# Tuning a nanobody against ribosomal protein bL17

The target is bL17, a protein of the large ribosomal subunit of *Shewanella loihica*. The site spans strands and neighbouring helices and loops, offering exposed backbone, hydrophobic patches and charged side chains.

Target sequence: MRHRKSGRQLNRNSSHRQAMFRNMASSLVRHEVIKTTVAKAKELRRVVEPLITLAKSDSVANRRLAFARTRDAEVVGKLFNELGPRYQERPGGYTRILKCGLRTGDKAPMAYIELVGRPEAAEAVEEAAE

Starting nanobody: QVQLVESGGGLVQAGGSLRLSCAASGLTFNILLTAWFRRAPGKEREFVAAIILRVNDAYYADSVKGRFTISRDHAKNTVSLQMNSLRPEDTAVYYCAAVTNVIEMSPDDPSAYNYWGQGTRVTVSA

Predicted starting complex, target first:
Amino acid sequence: MRHRKSGRQLNRNSSHRQAMFRNMASSLVRHEVIKTTVAKAKELRRVVEPLITLAKSDSVANRRLAFARTRDAEVVGKLFNELGPRYQERPGGYTRILKCGLRTGDKAPMAYIELVGRPEAAEAVEEAAE
Amino acid sequence: QVQLVESGGGLVQAGGSLRLSCAASGLTFNILLTAWFRRAPGKEREFVAAIILRVNDAYYADSVKGRFTISRDHAKNTVSLQMNSLRPEDTAVYYCAAVTNVIEMSPDDPSAYNYWGQGTRVTVSA
């Protein structure tokens, strides 16, 4: 069987890592803030920021590309409907990393990674607009 | 753009309590993280506590864990530091600090903060 033969074992570690970051990217898009290790947060930035840049140009082709990378239609919807417009005027730097767990030096260094943009300010603006 | 004003400092006996407040004004909706630092005579600034405002998550220096609580009043743009079980070694000028624009930072790094208050003096007598 073609799929069983075509590097199924070789691709498992690569596919597992890709699936992990795909899932983390989806979580960051949905929740706009997640807590993870510093190392994973830095790597996640490299995955998510190109997705947001892609979402600034809303087209069928770009939505298909974002789906291929995320495999999550709900995430693609948020990318193009909310995040693309939010960052339209920002040339880059859509995420920030706030290191935490300074006093847990015997554990992996932890961080929050979040989308820039002000969810509290956005909520306040939404309330004022009503 | 952002101005920070501390209040609540003073003289207190060991074992006592004080509550410091940091009022923010100006373009405050951009504040990501607010922290307290302190400087004892002859020492460098020392991290005390920080709060990440979006997630309301707090971080403390080991020397103050369990005694100090940082909290925010979102409606009043105020961050407070409740200091309990005070010790003479807590004597310092306490500074409020905030950051609005950063790509990557650690809460305990004073160089990451771009807004600072004038400080409020706390003296703990034996």
């Amino acid at each position: 069987m073609r799929h069983r033969k075509s590097g199924r074992q070789l691709n498992r570690n690569s596919s597992h890592r890709q699936a992990m970051f795909r899932n983390m990217a989806s979580s960051l898009v949905r929740h706009e803030v997640i807590k993870t290790t510093v190392a994973k947060a830095k790597e996640l930035r490299r995955v998510v920021e190109p997705l947001i840049t892609l979402a600034k140009s809303d087209s069928v082709a770009n939505r298909r590309l974002a789906f291929a990378r995320t495999r999550d239609a709900e995430v693609v919807g948020k990318l193009f409907n909310e995040l693309g417009p939010r960052y339209q005027e920002r040339p880059g730097g859509y995420t920030r990393i706030l290191k935490c767990g300074l006093r847990t030096g015997d554990k992996a260094p932890m961080a929050y990674i979040e989308l820039v943009g002000r969810p509290e300010a956005a909520e306040a603006v939404e309330e004022a607009a009503e | 753009q952002v101005q920070l004003v501390e209040s609540g400092g003073g003289l207190v006996q060991a074992g006592g309590s004080l509550r410091l407040s940091c009022a923010a004004s100006g373009l405050t909706f951009n504040i990501l993280l607010t922290a307290w630092f302190r400087r004892a005579p002859g020492k460098e600034r020392e991290f005390v506590a920080a709060i990440i405002l979006r997630v309301n998550d707090a971080y403390y220096a080991d020397s103050v864990k369990g005694r100090f609580t940082i909290s925010r009043d979102h409606a009043k743009n105020t961050v407070s530091l409740q200091m309990n079980s005070l010790r003479p070694e807590d004597t310092a000028v306490y500074y409020c600090a905030a950051v609005t624009n950063v790509i990557e930072m650690s809460p305990d790094d004073p160089s990451a903060y771009n807004y600072w208050g004038q400080g409020t003096r706390v003296t703990v007598s034996a």

All structures and binding changes described here are computed predictions, not experimental observations. Residues are numbered sequentially along each chain, without an antibody numbering scheme.

At the start, the binder's CDR2 lies against target V33, L98, Y112 and E114, while its CDR3 pairs with the target strand running from I97 to K99. Each step edits the reference, meaning the best binder so far.

## Step 1: M105W

M105W is predicted to impair binding. In the reference, binder M105 forms backbone hydrogen bonds with target I97 and K99 and rests its side chain on L98. The variant cannot be placed reliably, but a rigid indole plausibly fits poorly where flexible methionine lies against the strand. Methionine stays.

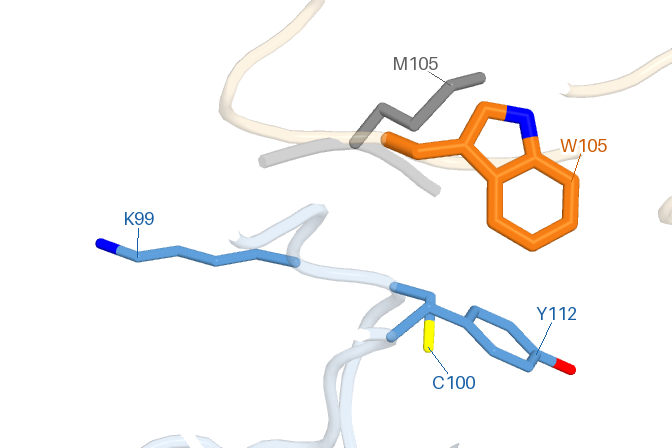
M105W near target K99, C100 and Y112, with the old binder laid onto the new pose, the old side chain gray, the new one orange and target residues blue. Throughout, dashed lines are the polar contacts of just the one model drawn; the description keeps to bonds found in a majority of the models.

## Step 2: D57I

D57I gives a poorer predicted binder and is set aside. Binder D57 touches target Y112 and hydrogen-bonds to it. Isoleucine's side chain cannot make that bond, which may contribute, although the variant's position is too uncertain to tell.

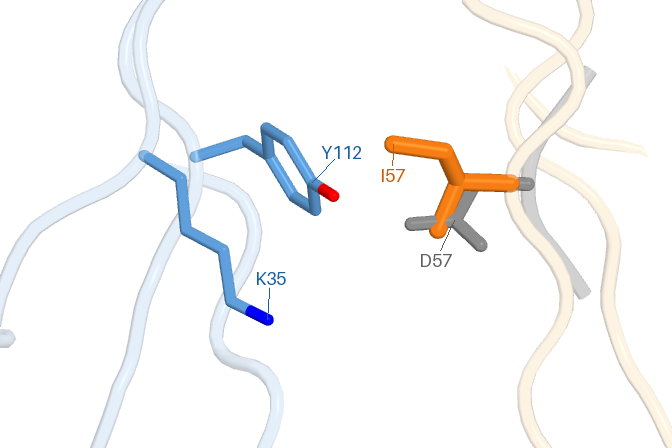
D57I with target K35 and Y112.

## Step 3: L53V

With L53V, the nanobody is less likely to bind, by the model. Binder L53 has no consistent target contact, and the variant has no dependable placement, so contacts do not explain the result. The reference stands.

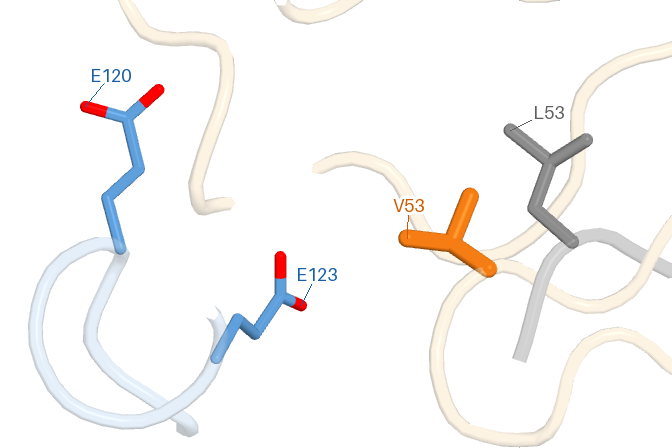
L53V with target E120 and E123.

## Step 4: F29W

F29W leaves predicted binding about the same. Binder F29, in CDR1, only grazes target R118, and the tryptophan's contacts are uncertain. A peripheral position may accept either aromatic ring. Phenylalanine is retained.

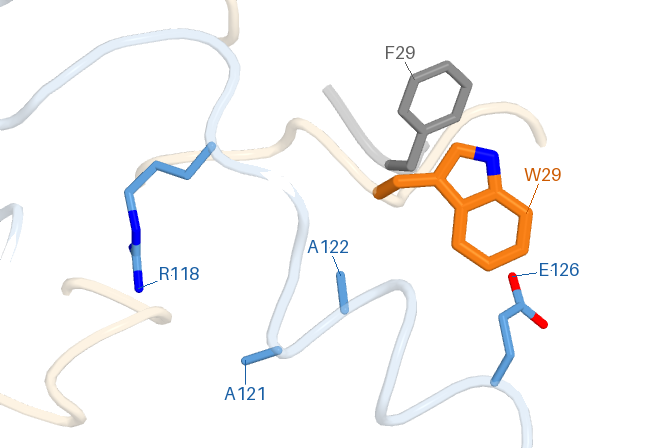
F29W with target R118, A121, A122 and E126.

## Step 5: N30Q+R54I+D108Y

Together, N30Q+R54I+D108Y are predicted to impair binding, and none is kept. Binder N30 brushes target R118, and binder D108 has no regular partner, whereas binder R54 lies against target V33 and forms a salt bridge with E114. Losing that charge pair is a reasonable suspect, but the edits are not separated and the new arrangement is unresolved.

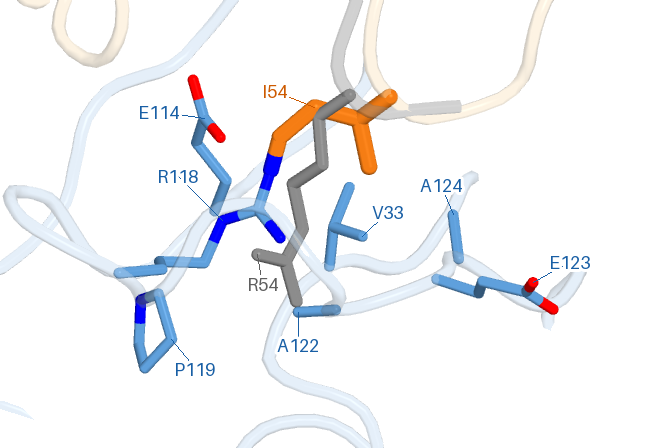
R54I with target residues including V33, E114 and R118.

## Step 6: V102G

V102G makes a better predicted binder and becomes the reference. The valine only skims target R96 and L98, while the glycine hydrogen-bonds to R96 through its backbone. Glycine's conformational freedom may let CDR3 settle into this geometry.

Elsewhere, binder R54 gains packing against target E114, and binder M105 against target R96. Target K99 loses its contacts with binder E104 and S106, including the salt bridge to E104.

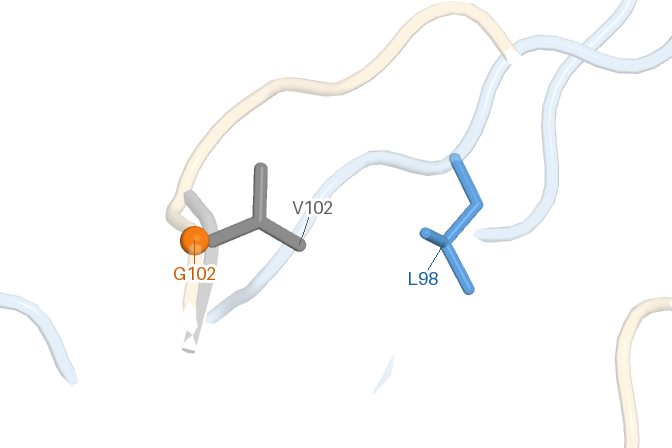
V102G with target L98.

## Step 7: L32Y+R54Q+E104Y

The combination L32Y+R54Q+E104Y is far less likely to bind, by the model, and is dropped. In the reference, binder L32 rests on target R96, binder R54 pairs with target E114, and binder E104 pairs with target R45. Neutral replacements cannot preserve either salt bridge, and tyrosine adds bulk at position 32. No trustworthy structure emerges, and no single edit can be blamed.

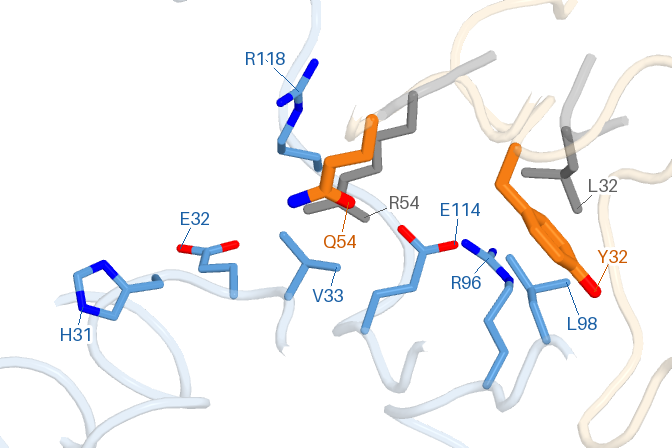
R54Q and L32Y with target residues including V33, R96, L98 and E114.

## Step 8: P107W

P107W yields a far poorer predicted binder. Binder P107 sits against target K99, just beyond the paired stretch of CDR3. The variant's placement is unclear, but tryptophan may be too large to lie beside the target strand. The reference is unchanged.

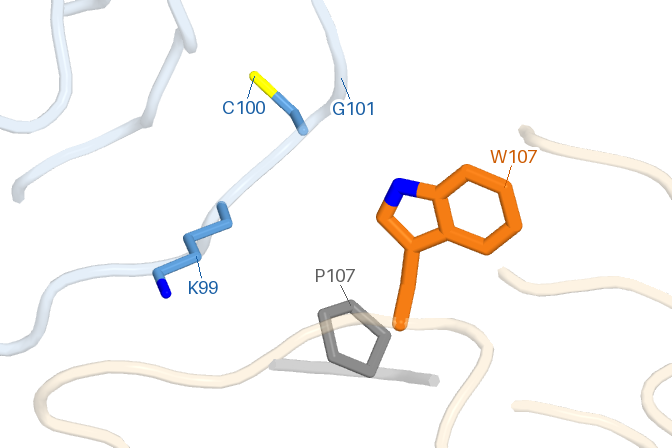
P107W with target K99, C100 and G101.

## Step 9: I103W

After I103W, the nanobody is about as likely to bind, by the model, so isoleucine stays. Both residues make backbone hydrogen bonds with target R45 and I97. Tryptophan adds packing against target R45, E49 and G93, and binder E104 regains its salt bridge to target K99, while binder R54 loses packing on target E114. The extra contacts bring no clear benefit, suggesting that position 103 works mainly through its backbone.

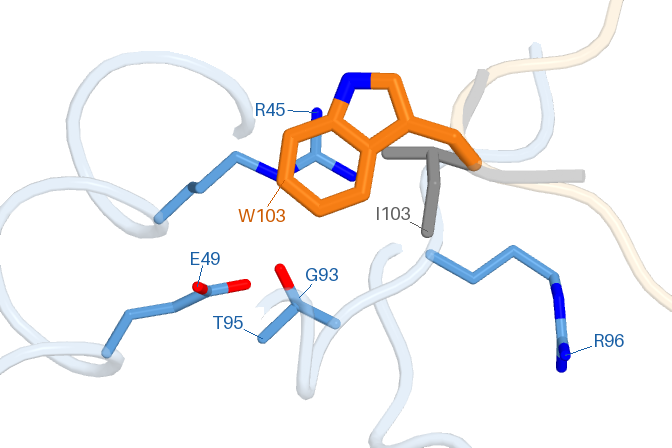
I103W with target R45, E49, G93, T95 and R96.

## Step 10: L32I+L53V+D57T

L32I+L53V+D57T is predicted to improve binding, and all three edits enter the reference. Binder I32 keeps leucine's contact with target R96 and also reaches L98. Binder V53 has no steady partner, and T57 gives up the hydrogen bond to target Y112, now scarcely meeting it. Binder F29 and M105 lose packing on target E120 and R96, respectively.

The added hydrophobic contact at position 32 could explain the gain, but no variant isolates it. L53V alone was unfavorable in step 3, so either its effect depends on context or the other edits outweigh it.

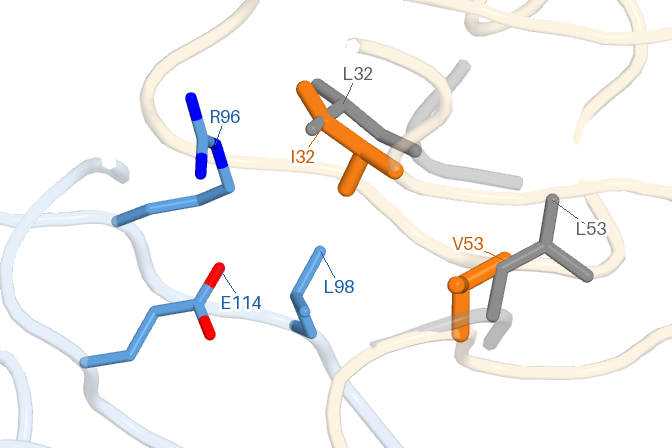
L32I and L53V with target R96, L98 and E114.

## Step 11: P107I

P107I makes the nanobody more likely to bind, by the model, and is carried forward. Binder P107 by now makes only glancing contact with target K99. Isoleucine forms a backbone-to-backbone hydrogen bond with K99 and packs against target C100. Binder Y59 also gains hydrogen bonds to target K35 and Y112 and packing on Y112, while binder I52 loses contact with target L98.

Proline lacks an amide hydrogen and restricts the backbone, so replacing it may extend the strand pairing. Tryptophan also has that hydrogen, so step 8 suggests that the side chain must be compact too.

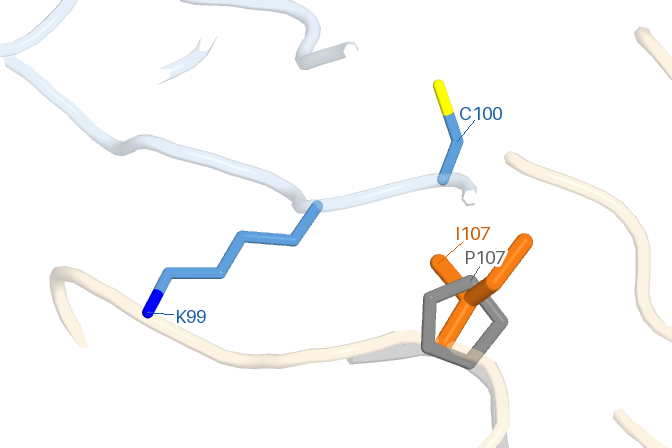
P107I with target K99 and C100.

## Step 12: I107V

I107V has little effect on predicted binding. Valine preserves the backbone bond to target K99 and the packing on C100, consistent with either β-branched residue fitting here. Among other shifts, binder Y59 loses its hydrogen bonds and binder I52 regains target L98. The reference keeps isoleucine.

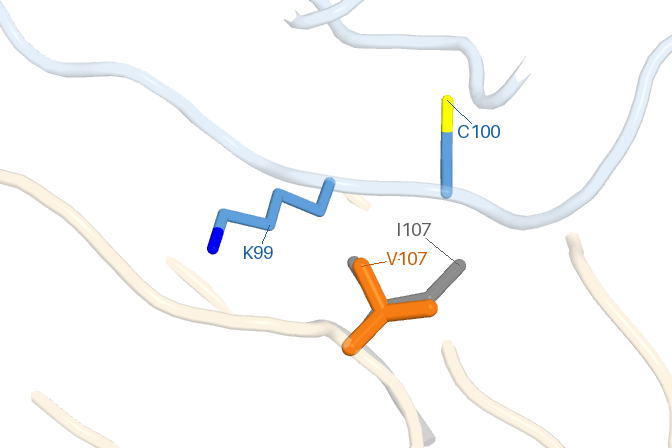
I107V with target K99 and C100.

## Step 13: I52V

I52V produces a comparable predicted binder and is not adopted. Both side chains lie against target Y112, so isoleucine's extra carbon appears dispensable. Nearby, binder R54 trades a salt bridge with target E32 and a hydrogen bond to the L115 backbone for a bond to the E32 backbone.

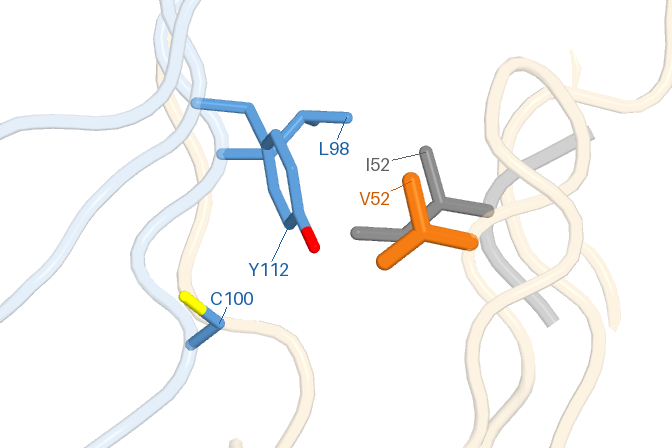
I52V with target L98, C100 and Y112.

## Step 14: V53K+E104W+I107W

V53K+E104W+I107W is predicted to impair binding severely, and the reference holds. Binder V53 hardly meets target R118, but binder E104 forms salt bridges with target K42, R45 and K99, which tryptophan cannot replace. Position 107 also exchanges a compact residue against target C100 for the bulky one of step 8. Both changes are plausible causes, though the edits are combined and the new contacts cannot be assigned.

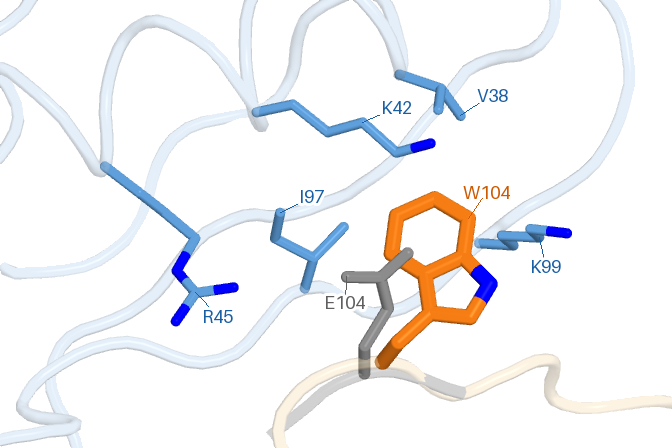
E104W with target V38, K42, R45, I97 and K99.

## Step 15: V53N

Predicted binding is essentially unchanged by V53N. Valine's faint contact with target R118 disappears, and asparagine finds no lasting partner. Binder F29 and N30 pick up contacts with R118, while binder R54 loses packing on target V33. Position 53 seems to contribute little directly, and valine remains.

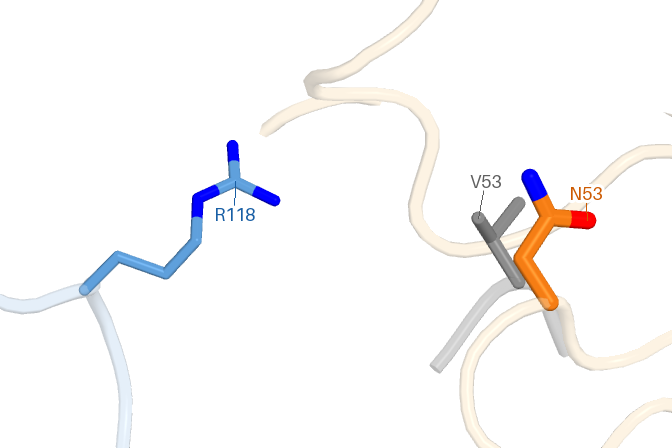
V53N with target R118.

## The final design

The best design is the reference from step 11, carrying L32I+L53V+D57T+V102G+P107I. It is a far better predicted binder than the start, and its interface is modelled with confidence.

Final sequence: QVQLVESGGGLVQAGGSLRLSCAASGLTFNIILTAWFRRAPGKEREFVAAIIVRVNTAYYADSVKGRFTISRDHAKNTVSLQMNSLRPEDTAVYYCAAVTNGIEMSIDDPSAYNYWGQGTRVTVSA

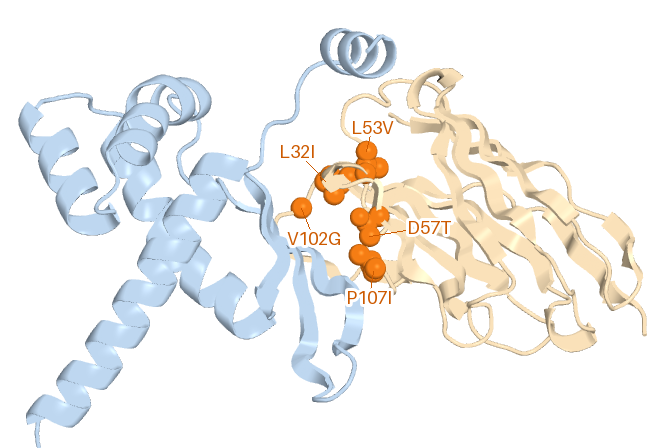
The final complex, with the target pale blue, the binder pale orange and side chains that differ from the start as orange spheres.

## What this target wants from a binder

The predictions favor a CDR3 whose backbone pairs with target I97 and K99 through binder positions 103, 105 and 107. They prefer glycine at 102, methionine over tryptophan at 105, and isoleucine or valine at 107, while 103 accepts isoleucine or tryptophan. Glutamate at 104 complements the target's basic K42, R45 and K99.

Around this core, the favored binder places I32 against target R96 and L98, and an aliphatic residue at 52, together with V55 and Y59, against target Y112. Binder R54 pairs with the target's acidic E32 and E114.

The predictions argue against tryptophan at binder positions 105 and 107, and against isoleucine at 57. They also favor keeping the charges of R54 and E104, although these were only ever removed alongside other edits.